# Fitting a nanobody to a DUF503 protein

A surface that mixes charged side chains with exposed hydrophobic ones poses a chemical problem: a binder must cover the greasy parts while replacing the water it strips from the polar ones. Here that surface is formed by strands and loops of a DUF503 domain-containing protein from Thermotogae, and the binder is a nanobody.

Target sequence: MRFGRLTITAKLHMISSLKMKRSLLKHVLSRLRKDYNISIIESGLHDSKDWTELTVSIVALASGQIDSIFESIERDVSTINGLEVVSGEKETW

Starting nanobody: QVQLVESGGGLVQAGGSLRLSCAASGSIDGVAIMGWYRQAPGKERELVAAILLRSGGTYYADSVKGRFTISRDNAKNTVYLQMNSLKPEDTAVYYCAALFRSSSDFYWGQGTQVTVSS

Predicted structure:
Amino acid sequence: MRFGRLTITAKLHMISSLKMKRSLLKHVLSRLRKDYNISIIESGLHDSKDWTELTVSIVALASGQIDSIFESIERDVSTINGLEVVSGEKETW
Amino acid sequence: QVQLVESGGGLVQAGGSLRLSCAASGSIDGVAIMGWYRQAPGKERELVAAILLRSGGTYYADSVKGRFTISRDNAKNTVYLQMNSLKPEDTAVYYCAALFRSSSDFYWGQGTQVTVSS
Repeated sequence: MRFGRLTITAKLHMISSLKMKRSLLKHVLSRLRKDYNISIIESGLHDSKDWTELTVSIVALASGQIDSIFESIERDVSTINGLEVVSGEKETW
Repeated sequence: QVQLVESGGGLVQAGGSLRLSCAASGSIDGVAIMGWYRQAPGKERELVAAILLRSGGTYYADSVKGRFTISRDNAKNTVYLQMNSLKPEDTAVYYCAALFRSSSDFYWGQGTQVTVSS
């Protein structure tokens, strides 16, 4: 049994207000929670219109399963219009 | 508390180069991103380049990709912006910024003027 944490830092494009940011993130987080058995929040950079930090946690039987899910999540986030993933830091234990 | 001091600005002809430095003094614990913003007269401050302190990941605005390079000297808590192939459009006051993961803490330097003549 293994635990995983993924921290994604992304640049936001075409975001002119924090209200707009929160609306985008609500949609993104809702979709990721639906598509994956994960816990996810915006974990930092809350007052920035330029940036977001998202943190994901999961549990799985093996670290290979965690790696595969995190790669899928990063890919899905990278396809979202107005989001550019700059970093995805991973930890398993 | 962090204090940011920029240096390296000046007057340069189009096609020239400058290297900006931003020295951070005090604690950078909790700083997620250091970067460079710029503000031209009559315009809003815009993000130019950023470096993520934990991962080393970098971001560049489209207008500077391939011309500017951000880097960091961890031992000196210093961030650099190498600006090559400068254009008159790059003329602005350049600000170093430290962005905390906490929503309440933003820090800015005093700014350094970059002027690119044609």

All structures are computed, and each change's effect is inferred from a modelled interface rather than measured. Numbering is sequential along each chain, not by an antibody scheme. Each trial alters the incumbent, the best design so far, and every changed residue is the binder's.

## 1. Positions 33, 100 and 101

What do Ile33→Ser in CDR1 and Phe100→Trp and Arg101→Ile in CDR3 do? Predicted affinity is far lower, and no reliable complex emerges. In the incumbent, Ile33 packs against target Leu45 and Trp51, Arg101 forms a salt bridge with target Glu53, and Phe100 only grazes the surface. Losing both hydrophobic cover and a charge pair may explain the result.

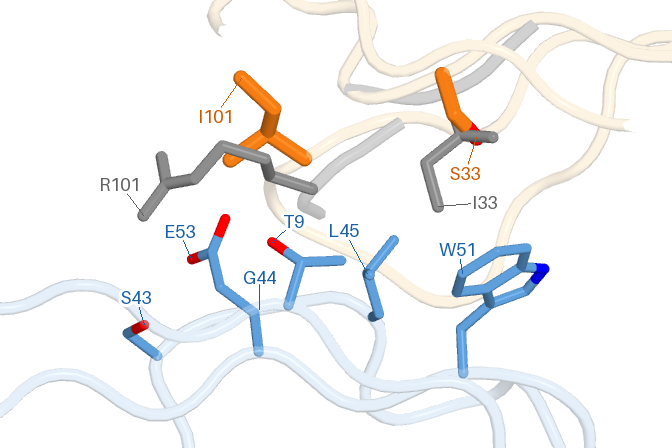
Arg101→Ile and Ile33→Ser, overlaid on the incumbent's pose near Leu45, Trp51 and Glu53, with old side chains gray, new ones orange and target residues blue. These views use one predicted model apiece and draw its polar contacts as dashes; some don't hold up in repeat predictions, and the text doesn't count them.

## 2. Positions 57, 59 and 101

How do Gly57→Arg and Tyr59→Phe in CDR2 fare with Arg101→Phe? The predicted effect is strongly negative, leaving the binder's placement uncertain. Gly57 skims target Val86, while Tyr59 lies against target Lys11, His13, Trp51 and Glu84. Added bulk, the missing hydroxyl or the lost arginine charge could each contribute.

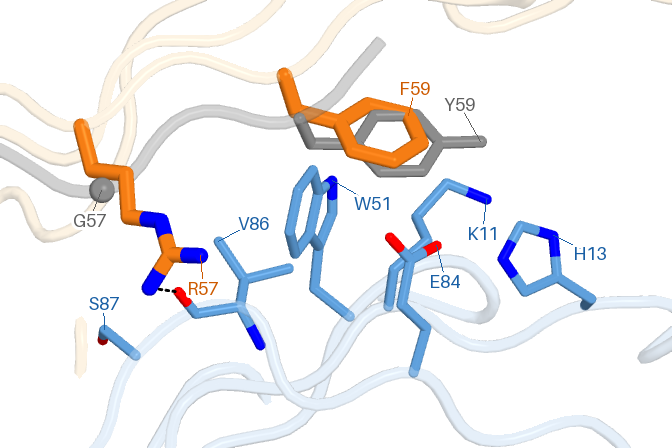
Tyr59→Phe and Gly57→Arg near target Lys11, His13, Trp51, Glu84 and Val86.

## 3. Positions 59, 101 and 104

What follows from Tyr59→Asp, Arg101→Lys and CDR3's Ser104→Leu? This is a much poorer predicted binder, with no dependable pose. Lysine keeps the charge at 101, and Ser104 hardly meets the target. Aspartate, however, replaces a broad ring with a negative charge near target Glu84, making it a plausible suspect.

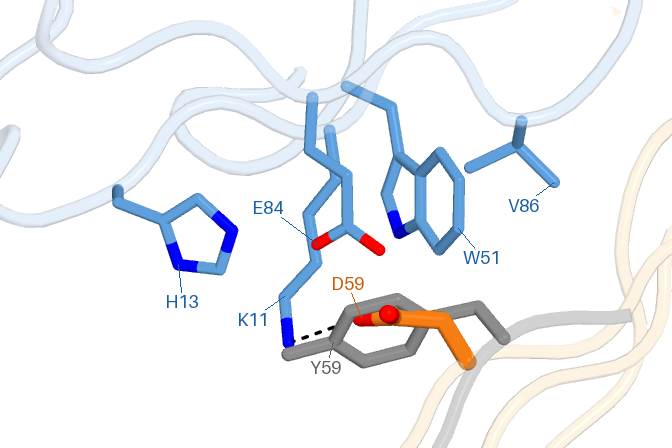
Tyr59→Asp near target Lys11, His13, Trp51 and Glu84.

## 4. Positions 99, 103 and 106

What about Leu99→Tyr, Ser103→Pro and Phe106→Arg, all in CDR3? Predicted affinity is about the same, so the incumbent stays. Two light contacts become firmer: Tyr99 packs on target Ser48 and Trp51 and hydrogen-bonds to target Asp50, which also pairs with Arg106. Pro103 gives up serine's contact with target His46, perhaps offsetting these gains.

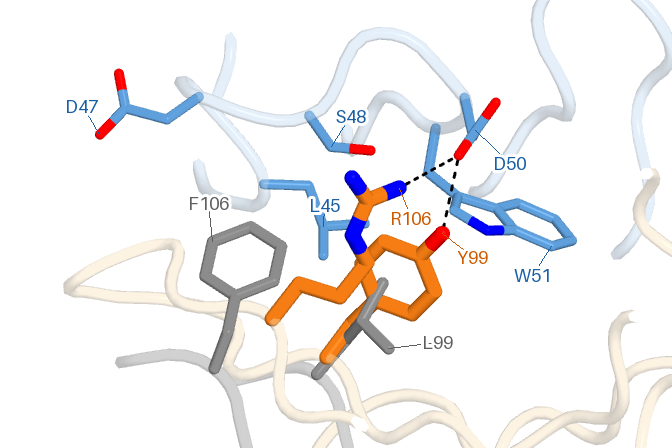
Leu99→Tyr and Phe106→Arg near target Ser48, Asp50 and Trp51.

## 5. Position 103

Does Ser103→Thr alone matter? It is predicted to boost binding and is carried forward. Residue 103 trades packing on target His46 for a faint touch on Asp47, while the binder's Ser104 gains hydrogen bonds to the backbone of both. Threonine's branched side chain may favor a loop shape that presents its neighbor better.

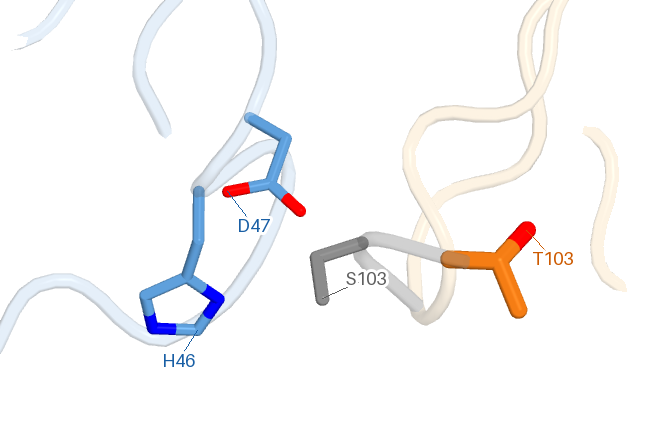
Ser103→Thr beside target His46 and Asp47.

## 6. Positions 32 and 102

What happens with Ala32→Lys in CDR1 and Ser102→Glu in CDR3? Predicted affinity is higher, and both join the incumbent. Alanine only brushes target Leu45, whereas lysine packs against it, hydrogen-bonds to target Thr9 and forms a salt bridge with target Glu53. A long carbon chain with a positive tip suits this mixed patch. Position 102 has no consistent contact before or after, so lysine is the likelier contributor, though it is not tested alone.

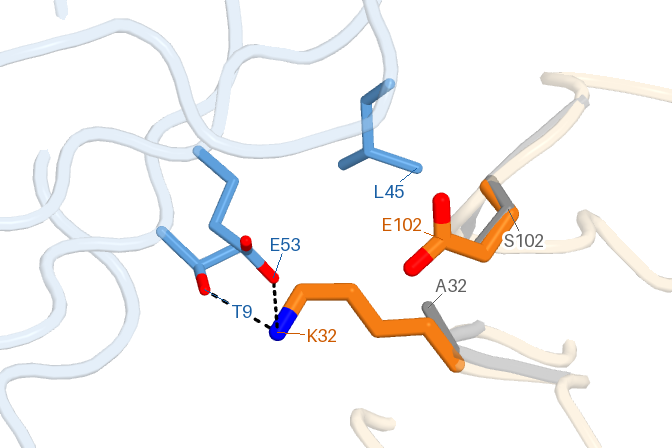
Ala32→Lys and Ser102→Glu, with target Thr9, Leu45 and Glu53.

## 7. Positions 33 and 99

How does the design respond to Ile33→Val and Leu99→Val? The predicted effect is neutral, and neither is kept. Val33 still rests on target Trp51, while Val99 loses leucine's packing on target Leu45 and Trp51. Modest trimming seems tolerable here.

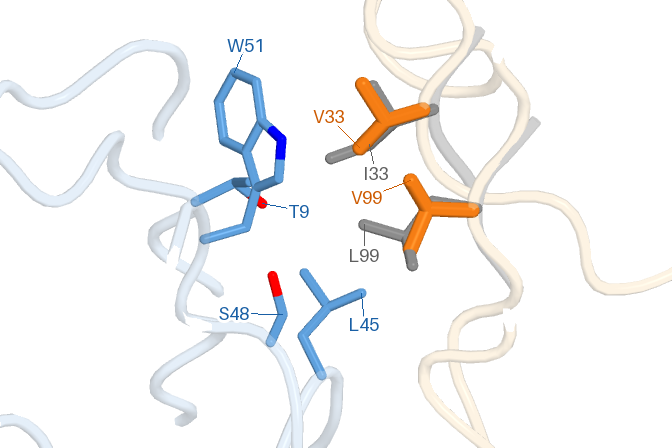
Leu99→Val and Ile33→Val near target Leu45 and Trp51.

## 8. Positions 52 and 99

What is the effect of Leu52→Phe in CDR2 with Leu99→Arg? The pair is expected to hurt greatly, and the binder finds no convincing position. Leu52 sits against target Thr9, Trp51 and Val86, where a ring may not fit. Arg99 could also be costly, bringing charge to a hydrophobic contact.

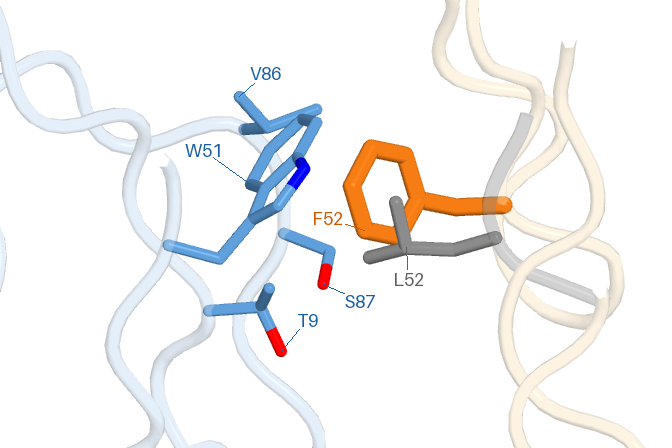
Leu52→Phe near target Thr9, Trp51 and Val86.

## 9. Positions 52, 104 and 105

And Leu52→Val with Ser104→Gly and Asp105→Leu in CDR3? Predicted binding is essentially unchanged, and the incumbent stands. Val52 retains only target Thr9, Gly104 loses serine's hydrogen bonds, and Leu105 scarcely reaches the target. New backbone bonds from the binder's Glu102 and Thr103 to the target's Leu45–His46 stretch may compensate.

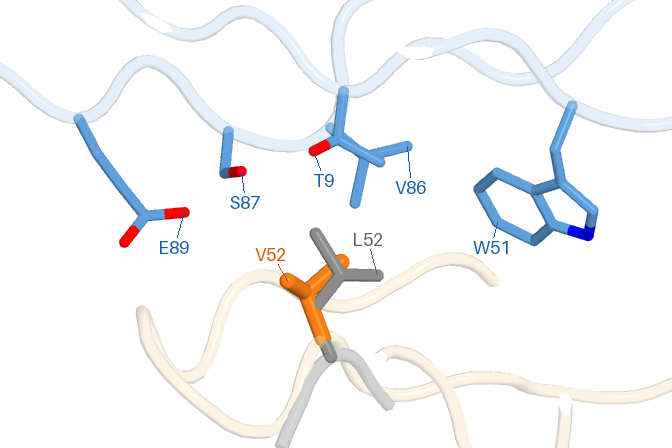
Leu52→Val near target Thr9, Trp51 and Val86.

## 10. Positions 54, 100 and 104

What comes of CDR2's Arg54→Ser with Phe100→Glu and Ser104→Gly? The predicted effect is positive, and all three are adopted. Ser54 replaces a salt bridge to target Glu89 with a hydrogen bond, and position 100 remains marginal. Gly104 again sheds serine's bonds, while the binder's Glu102 pairs backbone to backbone with target Leu45 and His46. That pairing appears in both trials introducing glycine, suggesting that its flexibility lets CDR3 settle differently, although no single change can take the credit.

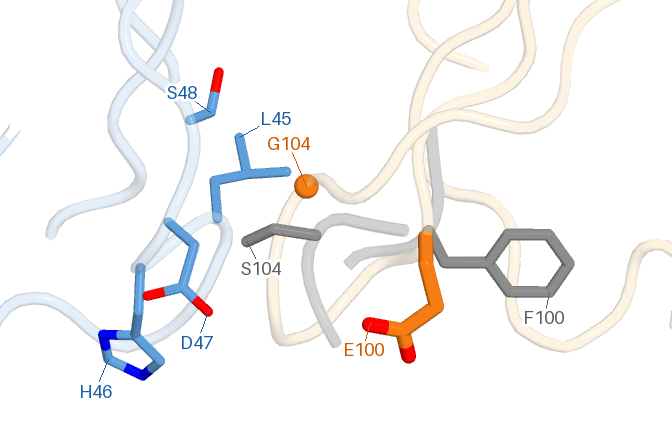
Ser104→Gly and Phe100→Glu beside target Leu45, His46, Asp47 and Ser48.

## 11. Positions 32, 102 and 104

Where do Lys32→Val, Glu102→Gly and Gly104→Ala lead? They are predicted to diminish binding sharply. Valine cannot supply lysine's bonds to target Thr9 and Glu53, and Gly102 loses the backbone pairing. Ala104 gains packing on target Asp47, apparently too little to compensate.

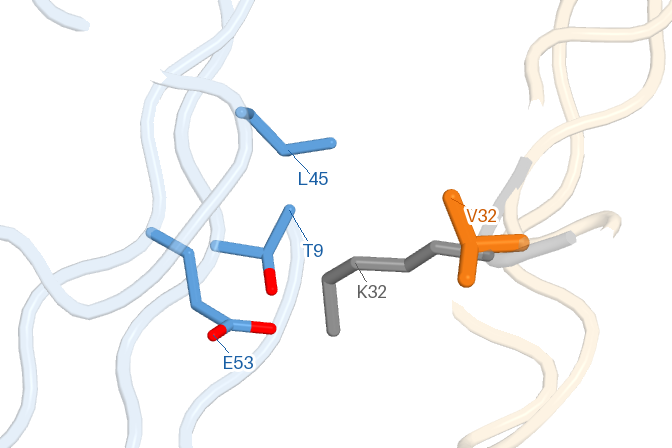
Lys32→Val near target Thr9, Leu45 and Glu53.

## 12. Position 101

What does Arg101→Thr do on its own? Predicted affinity is lower. The backbone bond to target Leu45 survives, but the binder's Lys32 loses its hydrogen bond to target Thr9. Arginine no longer has a salt bridge in this incumbent, so it may help indirectly by organizing nearby residues.

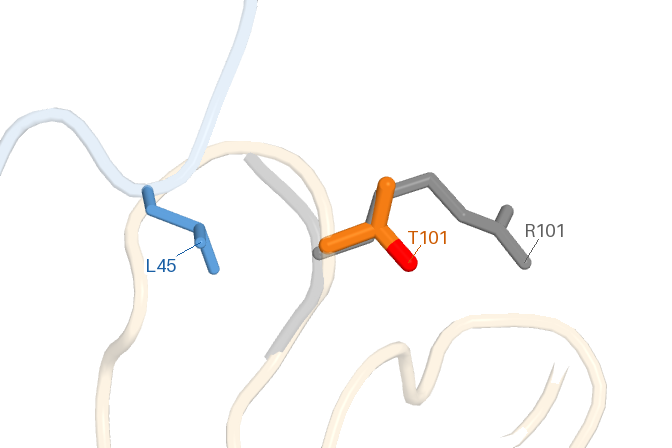
Arg101→Thr beside target Leu45.

## 13. Positions 59 and 104

How do Tyr59→Asn and Gly104→Asn compare with the incumbent? They give a far poorer predicted binder whose pose is unresolved. Asparagine is probably too short to span tyrosine's patch, from target Lys11 to Glu84, and at 104 it may restrict the loop.

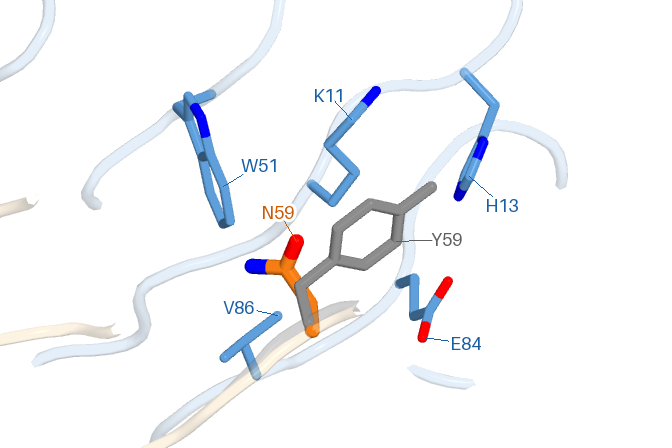
Tyr59→Asn, overlaid on the incumbent's pose near target Lys11, His13, Trp51 and Glu84.

## 14. Positions 59, 99 and 104

What results from Tyr59→Phe, Leu99→Met and Gly104→Lys? The predicted effect is heavily negative. Phe59 keeps tyrosine's packing partners, Met99 extends from target Trp51 to Leu45 and Ser48, and Lys104 packs on target Asp47. Yet the binder's Glu102 loses its backbone pairing, which may outweigh the added packing. The missing tyrosine hydroxyl could matter too.

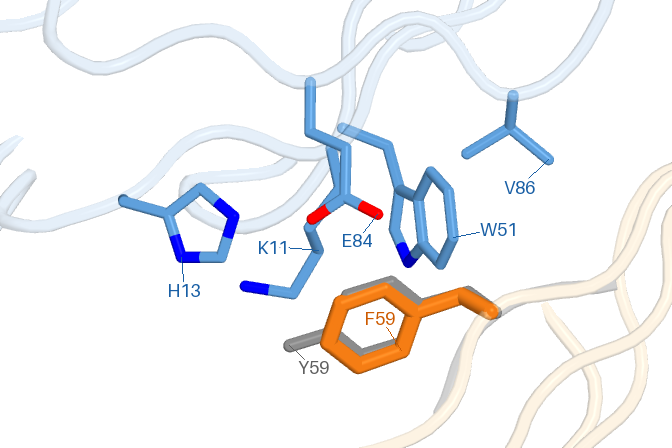
Tyr59→Phe near target Lys11, His13, Trp51 and Glu84.

## 15. Positions 55, 59 and 101

What of CDR2's Ser55→Asn with Tyr59→Phe and Arg101→Tyr? These are expected to hurt badly, and no trustworthy arrangement forms. Ser55 hydrogen-bonds to target Ser87, a geometry the longer asparagine may miss. Replacing Arg101 is already unfavorable in trial 12, so the cause remains ambiguous.

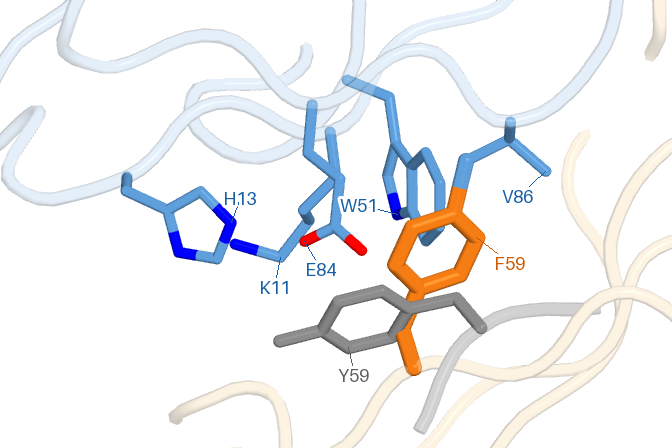
Tyr59→Phe with target Lys11, His13, Trp51, Glu84 and Val86.

## 16. Positions 33, 55 and 59

How do Ile33→Leu, Ser55→Arg and Tyr59→Met perform? Predicted affinity is much lower. Leu33 keeps target Trp51 but loses Leu45. Arg55 drops the bond to target Ser87 without forming a salt bridge to Glu89, and Met59 exchanges target His13 for Val86. Several small misfits may add up.

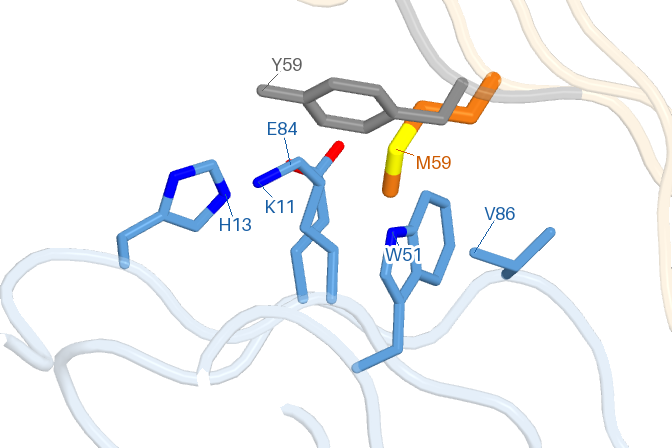
Tyr59→Met near target Lys11, His13, Trp51, Glu84 and Val86.

## What this target wants

The best design comes from trial 10 and carries Ala32→Lys, Arg54→Ser, Phe100→Glu, Ser102→Glu, Ser103→Thr and Ser104→Gly. It is a far better predicted binder than the start, with a confidently modelled interface.

Final nanobody: QVQLVESGGGLVQAGGSLRLSCAASGSIDGVKIMGWYRQAPGKERELVAAILLSSGGTYYADSVKGRFTISRDNAKNTVYLQMNSLKPEDTAVYYCAALERETGDFYWGQGTQVTVSS

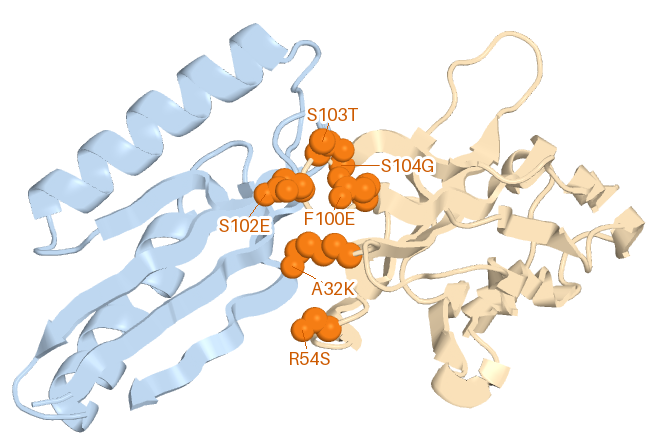
The final complex, with the target pale blue, the binder pale orange and side chains that differ from the start as orange spheres.

The predictions favor hydrophobic cover for target Trp51, supplied by the binder's Ile33, Leu47, Ala50, Leu52, Tyr59 and Leu99. Around it, they favor a long, positive side chain at binder position 32 for target Glu53, and small hydroxyl side chains at 54 and 55 for target Glu89 and Ser87. Framework Tyr37 hydrogen-bonds to target Asp50.

In CDR3, backbone fit appears to count for more than added packing. Binder residues 101–103 bond to the main chain of target Leu45–Ser48, with arginine favored at 101, threonine at 103 and glycine at 104.

The predictions argue against replacing Arg101 or Tyr59, removing Lys32, or enlarging positions 52, 55 and the final design's 104. Apart from Arg101, these cautions rest on combined changes and are less certain.